The target is an SCP2 domain-containing protein from Actinomycetota, possibly a single domain of it.

Target sequence: MSPGSGSESVAEPSGITALIDGLVRQNLRRDPTRRLLRADVVTIEAVDADVSVSILPSDGGIAVVDGRDPGARVVVSASSTKLLELAGAPLRFGLPDVFSRAGRAVIGDLLARRIRVRGLVRHLGTVRRLTVLLSAR

Starting binder: SREAQERFKKAMEKFKKEVEKKTKERIEEIERKLGKGSEEAKRKVKELKEELKKTAPAMPKFEPRVLKIMAED

Folding the sequences together gives this model.
Amino acid sequence: MSPGSGSESVAEPSGITALIDGLVRQNLRRDPTRRLLRADVVTIEAVDADVSVSILPSDGGIAVVDGRDPGARVVVSASSTKLLELAGAPLRFGLPDVFSRAGRAVIGDLLARRIRVRGLVRHLGTVRRLTVLLSAR
Amino acid sequence: SREAQERFKKAMEKFKKEVEKKTKERIEEIERKLGKGSEEAKRKVKELKEELKKTAPAMPKFEPRVLKIMAED
Repeated sequence: MSPGSGSESVAEPSGITALIDGLVRQNLRRDPTRRLLRADVVTIEAVDADVSVSILPSDGGIAVVDGRDPGARVVVSASSTKLLELAGAPLRFGLPDVFSRAGRAVIGDLLARRIRVRGLVRHLGTVRRLTVLLSAR
Repeated sequence: SREAQERFKKAMEKFKKEVEKKTKERIEEIERKLGKGSEEAKRKVKELKEELKKTAPAMPKFEPRVLKIMAED
């Protein structure tokens, strides 16, 4: 339905949305090869804060939007602590580096389902591009 | 730039407050539904408090690296 009532209903974005928007903007600026392909629609859920953010390719870049996107082909669900650990983890070939302690911790969290990634196997390319896009490395 | 660093710091603080607020809300709901004296309530509250404590160790490793990124203008 049309959002013609945006004058009073526009809330400040959640902290996670602002964090991801800022990180995406700077990562694209410092490394333009960090990109999403047209079908790479992703939602990230910080389950302990009950907040979500969606990341979508758009004309001229990447849009970062509050909330879930029902069309997301990849959904990452974890506590805020685990999301921060993932973003800071060393990468090898765009994925957590098993030769590092932090990378092994992320792998362990995936196996234990403390980090859940819906679409991980079916859309591994999207997952890799997302991981690179959001990495602090 | 300095502006990007300040926006990042504000966003991180906001995210931290959202986690704390939601954790407090969940604790209050558990205690309302089960009663403060309930052993089940005490276990669930303890689990939530332990999870909240884990947030602090992650931030010192993440924040300096991102601030460096924000400064690269």

All structures and binding changes described here are computed predictions, not experimental observations.

The first variant modeled is K53P, and it appears to impair binding severely. K53, in the binder's second helix, has no steady contact with the target, yet with proline there the model cannot place the binder reliably. Proline lacks a backbone NH, so it probably disrupts the helix ahead of the residues that do meet the target. The starting binder remains the best design so far.

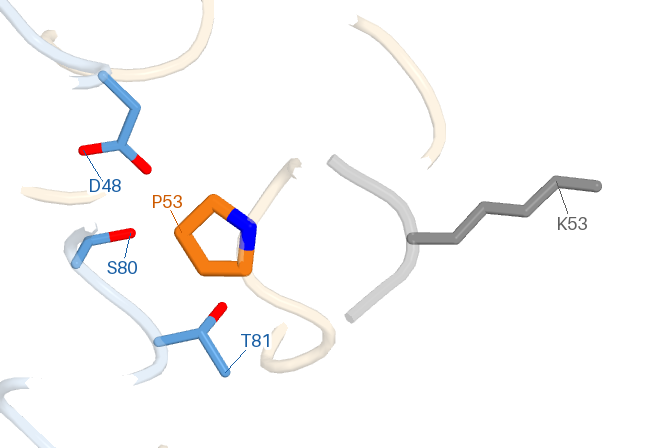
K53P laid onto the earlier pose, with the old side chain in gray, the new one in orange and target residues D48, S80 and T81 in blue. In every panel, a dashed line is a polar contact in that particular model; some don't hold up in repeat predictions, and the text doesn't count them.

The model estimates that R65L boosts binding. R65, on the second helix, lies against the target's A136 and R137, which brings two positive charges together. Leucine keeps the A136 contact and reaches the target's G88. The gain plausibly comes from removing the repulsion and giving this small patch a nonpolar partner. R65L is carried forward.

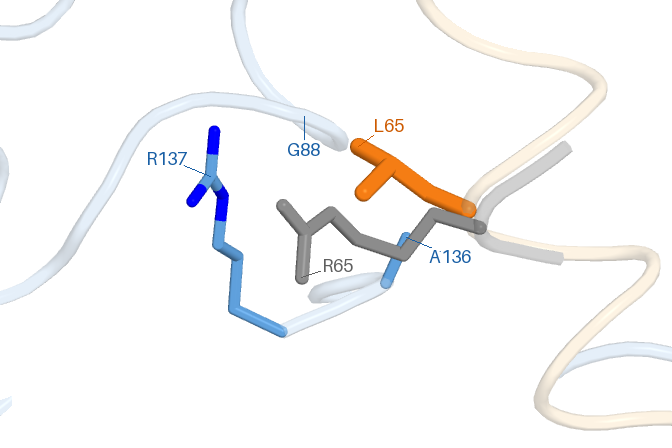
R65L with target residues G88, A136 and R137.

Against the target, the E18L variant is predicted to perform far worse than the best design so far. E18, on the first helix, rests against the target's S14 and hydrogen-bonds to the backbone of G15. With leucine the pose shifts, putting position 18 beside the target's G88, A136 and R137, while the binder's K14 and F15 lose contacts too. The glutamate's hydrogen bond, which leucine cannot make, may help hold this helix in place. E18 stays.

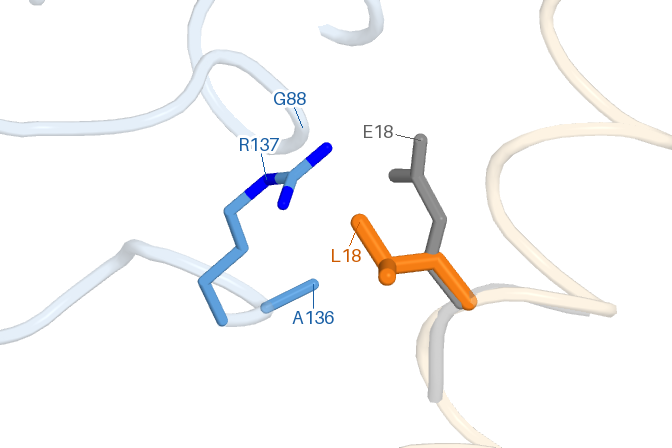
E18L with target residues G88, A136 and R137, the old binder laid onto the new pose.

Carrying F62Q, the binder is expected to bind worse than the best design so far. F62, on the second helix, covers the target's L84 and A87. Glutamine still reaches L84 but trades A87 for E85. A polar amide is probably a poor cover for this hydrophobic patch, and the swap is dropped.

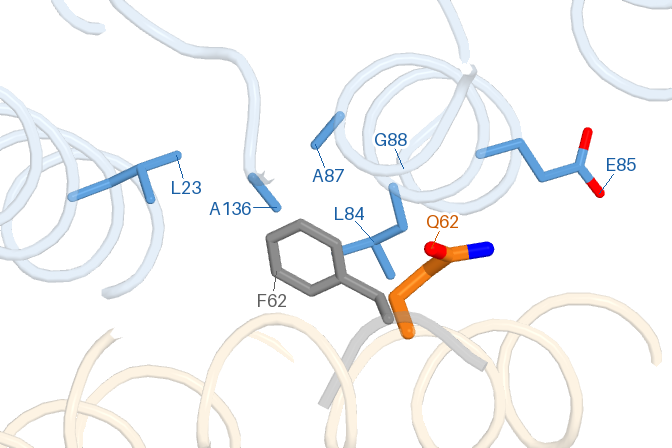
F62Q with target residues including L84, E85 and A87.

Computationally, the binder carrying F62L binds comparably to the best design so far. Leucine touches the target's L84 and A87 just as phenylalanine does. Together with F62Q, this suggests that the position needs a sizable hydrophobic side chain, though not necessarily a ring. With no gain, F62 stays.

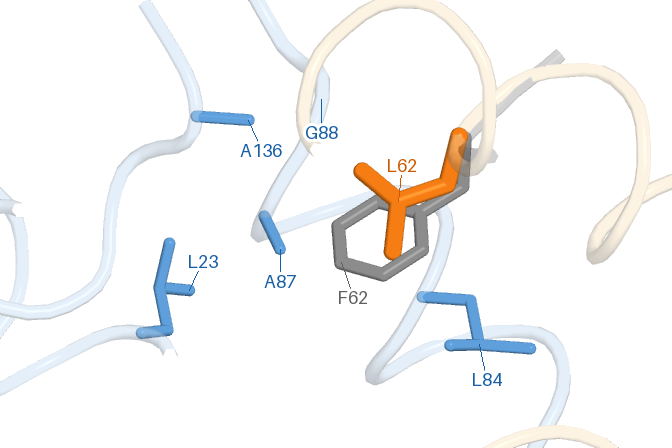
F62L with target residues including L84 and A87.

M70Y appears to leave modeled binding unaffected. M70, late in the second helix, sits against the target's G22 and Q26. Tyrosine keeps Q26 and hydrogen-bonds to the G22 backbone, but the binder's I69 loses its backbone hydrogen bond to Q26, and its R26 loses close contact with the target's D48. The changes may offset each other, and M70 is kept.

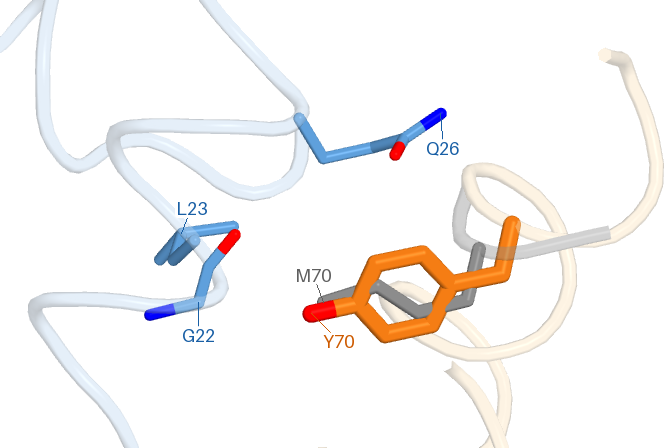
M70Y with target residues G22, L23 and Q26.

The model estimates that K14R does not change binding. K14, on the first helix, hydrogen-bonds to the backbone of the target's P13 and touches S14 and G15. Arginine keeps the hydrogen bond and the G15 contact and forms a salt bridge with the target's E12, while the binder's I69 slips off A136. Either long, positive side chain seems to suit this spot, and K14 stays.

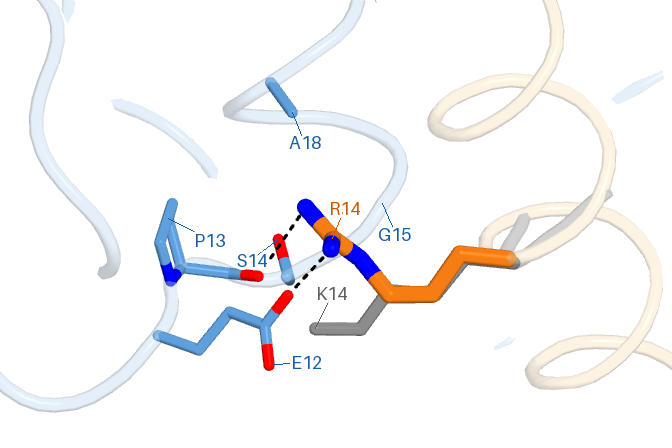
K14R with target residues including E12, P13, S14 and G15.

The K22F variant is predicted to perform on par with the best design so far. K22, on the first helix, lies along the target's D48, A49 and D50 and forms a salt bridge with D50. Phenylalanine covers the same residues without a charge, and the binder's R26 loses its hold on the target's V47 and D48. These polar contacts appear dispensable, but the swap gains nothing and is not kept.

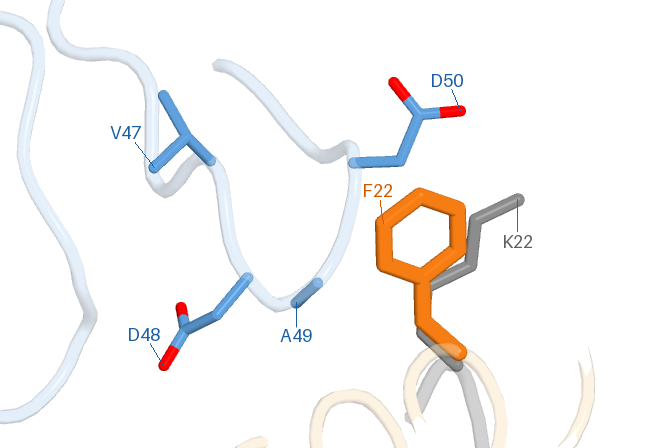
K22F with target residues V47, D48, A49 and D50.

Carrying K61E, the binder is expected to bind like the best design so far. Neither side chain makes steady contact with the target from this second-helix position, which probably explains why reversing the charge matters little. The salt bridge between the binder's D73 and the target's R29 disappears at no evident cost. K61 stays.

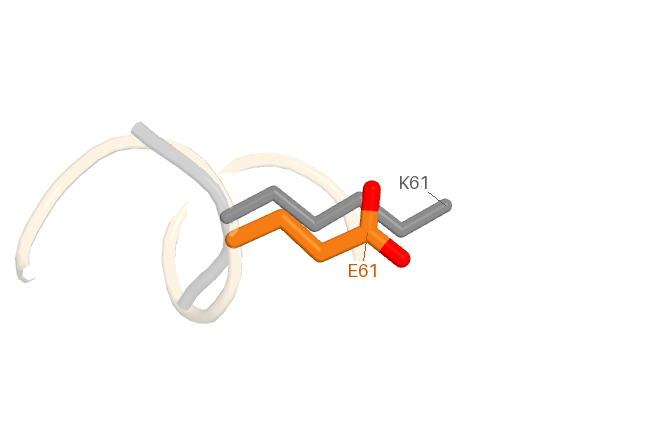
K61E, with no target residue close enough to be drawn.

Computationally, the binder carrying E72F binds about as well as the best design so far. E72, at the end of the second helix, only grazes the target's Q26 and R30. Phenylalanine lies against R29 and R30, and its backbone hydrogen-bonds to Q26, but the binder's D73 again loses its salt bridge. The added contact brings no net benefit, so E72 is kept.

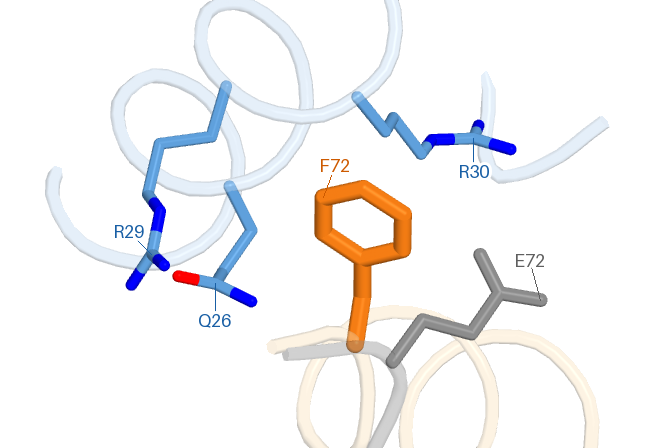
E72F with target residues Q26, R29 and R30.

When T55Y is modeled, it appears to leave binding unchanged. T55, on the second helix, hydrogen-bonds to the target's T81 through both side chain and backbone. Tyrosine keeps the backbone bond and leans on the target's S80 and L84, while the binder's F15 and A58 lose touch with L19 and T81, respectively. This looks like an even trade, and T55 stays.

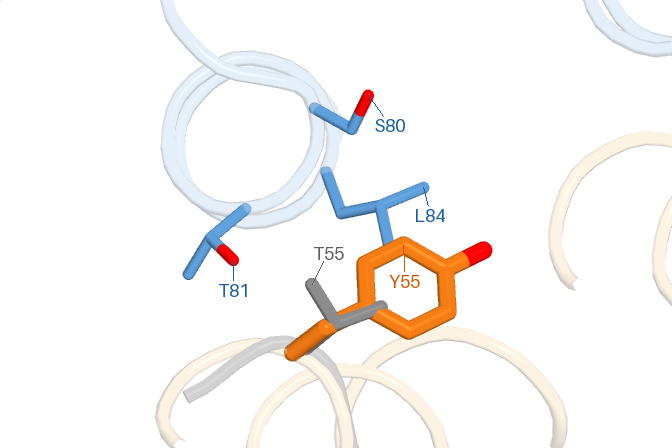
T55Y with target residues S80, T81 and L84.

The model estimates that V19M diminishes binding. V19, on the first helix, fits against the target's D48, whereas methionine only brushes D48, A49 and S80. The binder's F15 also loses the target's A46, and I69 loses A136. A compact side chain may seat the helix better than a long, flexible one, and the swap is dropped.

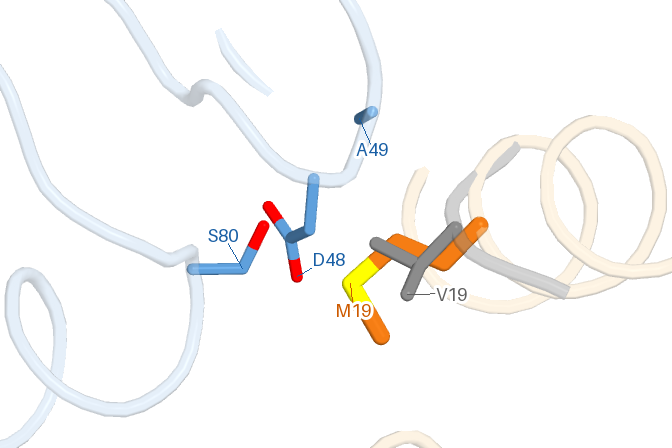
V19M with target residues D48, A49 and S80.

The D73Q variant is predicted to match the best design so far. D73, the binder's C-terminal residue, forms a salt bridge with the target's R29, and glutamine replaces this with a hydrogen bond to the target's Q26. As K61E and E72F also suggest, the bridge seems to contribute little. D73 is retained.

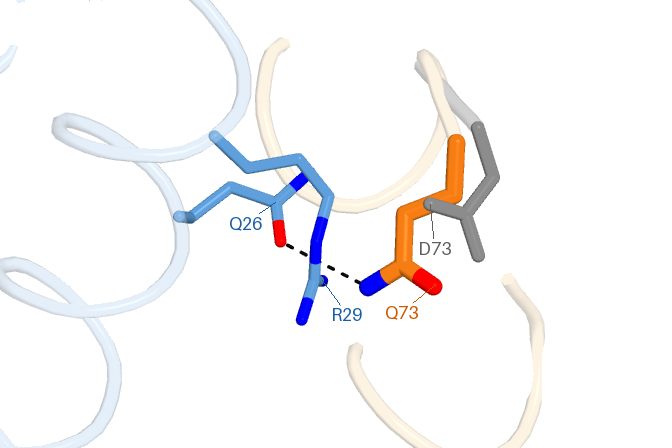
D73Q with target residues Q26 and R29.

Carrying I69Q, the binder is expected to bind better than the best design so far. I69, on the second helix, lies against the target's Q26, R30 and A136, with a backbone hydrogen bond to Q26. Glutamine keeps that bond and adds hydrogen bonds to R30 and the A136 backbone. Satisfying these polar groups apparently outweighs the contacts that the binder's L65 and M70 lose with the target's G88 and G22. I69Q is carried forward alongside R65L.

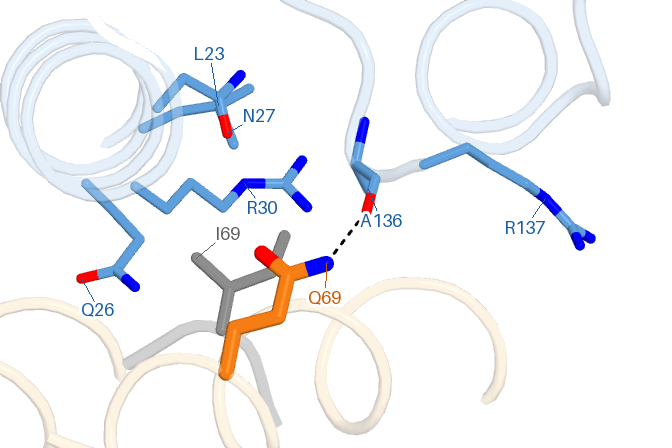
I69Q with target residues including Q26, R30 and A136.

Computationally, the binder carrying P60A binds far more favorably than the best design so far. Neither residue has steady contact with the target. The binder's F62 gains the target's G88, while T55 loses its hydrogen bonds to T81 and A58 loses L84, so contacts alone do not explain a gain this large. Alanine restores a backbone NH within the second helix and may let it take a steadier or better-fitting shape. P60A joins the swaps carried forward.

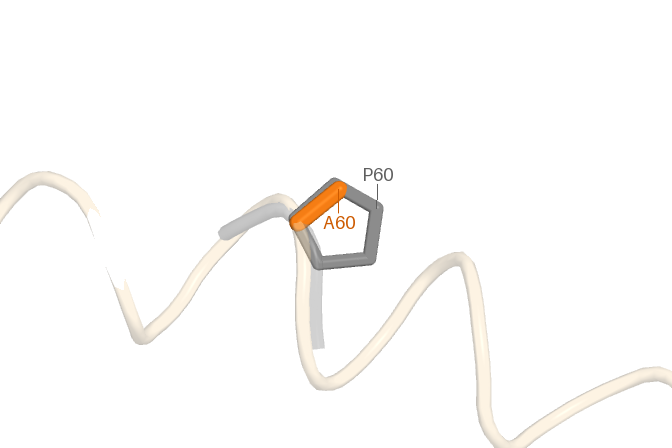
P60A, with no target residue close enough to be drawn.

Q69F appears to impair modeled binding. The ring touches more of the target, spanning L23, Q26, N27, R30, A136 and R137, and the binder's M12 and L65 gain contacts. However, glutamine's hydrogen bonds to R30 and the A136 backbone are gone, and the binder's F15 and V66 lose the target's L19 and L23. Together with I69Q, this suggests that hydrogen bonding matters more here than hydrophobic bulk. Q69 stays.

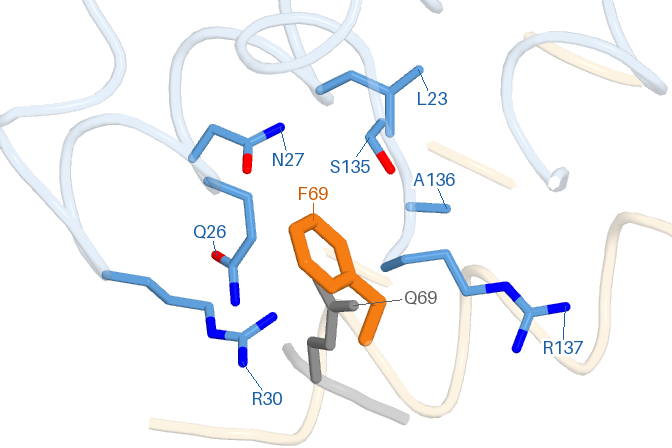
Q69F with target residues including L23, Q26, N27, R30, A136 and R137.

The model estimates that K22H makes no difference to binding. Histidine lies along the target's D48, A49 and D50 without lysine's salt bridge to D50, and the binder's R26 lets go of V47 and D48. The result mirrors K22F, and the swap is not kept.

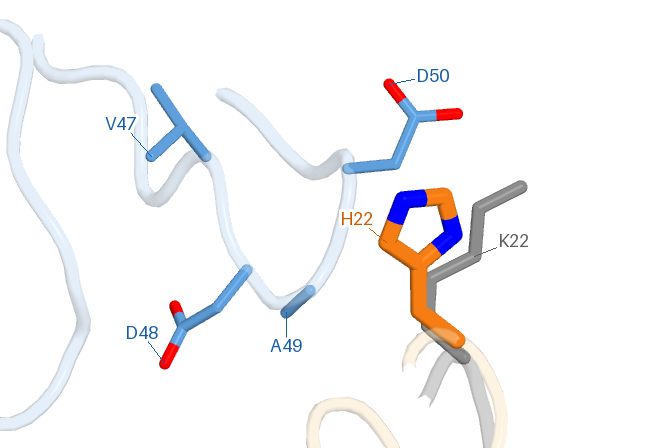
K22H with target residues V47, D48, A49 and D50.

The K22S variant is predicted to perform on par with the best design so far. Serine gives up the target's D50, keeps A49 and hydrogen-bonds to the D48 backbone, a bond that the binder's R26 loses. Since small, aromatic and charged side chains fare alike, position 22 seems to demand neither size nor charge. K22 stays.

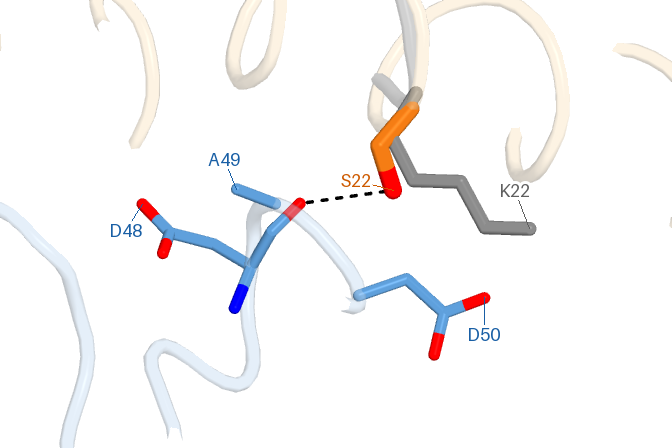
K22S with target residues D48, A49 and D50.

Carrying L65I, the binder is expected to bind like the best design so far. Both side chains rest against the target's A136, and neither brings a positive charge near R137. That fits the idea that an uncharged aliphatic residue matters more here than its exact shape. L65 is kept.

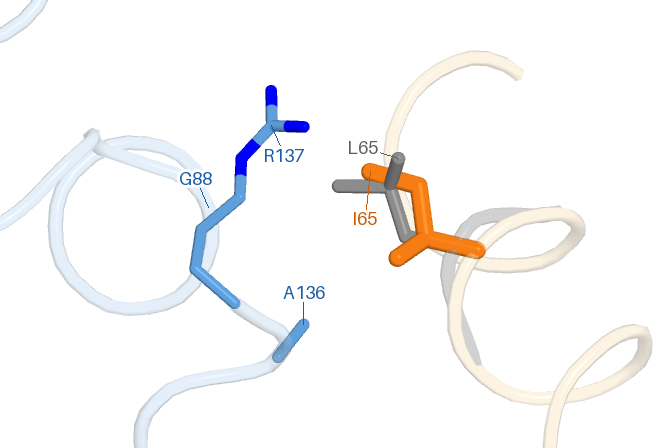
L65I with target residues G88, A136 and R137.

The best design overall is P60A+R65L+I69Q. It is predicted to bind far better than the starting binder, and the model is confident in its interface.

Final binder: SREAQERFKKAMEKFKKEVEKKTKERIEEIERKLGKGSEEAKRKVKELKEELKKTAPAMAKFEPLVLKQMAED

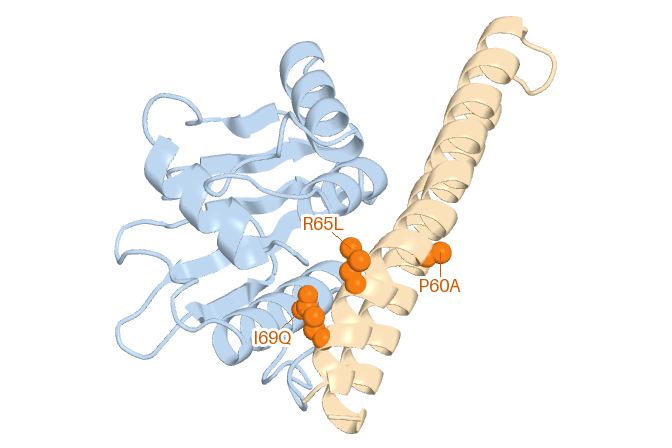
The final complex, with the target in pale blue, the binder in pale orange and the side chains changed from the start as orange spheres.

The predictions favor a binder that covers the target's hydrophobic surface with two helices and meets its polar edges with well-placed hydrogen bonds. On the first helix, F8, A11, M12 and F15 gather around the target's L19, though none was varied. Beside them, the model prefers E18, which bonds to the target's G15 backbone, and compact V19 against the target's D48. On the second helix, M59 and V66, also not varied, meet the target's L84 and L23. Position 62 does best with a hydrophobic side chain such as F or L over the target's L84 and A87, and position 65 with L or I against A136. Position 69 favors Q, which links the target's R30 and A136 backbone.

The predictions argue against proline at binder positions 53 and 60, even though neither has steady contact with the target. They also disfavor arginine at 65 beside the target's R137, leucine at 18, methionine at 19, glutamine at 62, and hydrophobic bulk in place of Q69. Binder positions 14, 22, 55, 61, 70, 72 and 73 tolerate the swaps tried, and making or breaking salt bridges at the rim has little predicted effect on binding.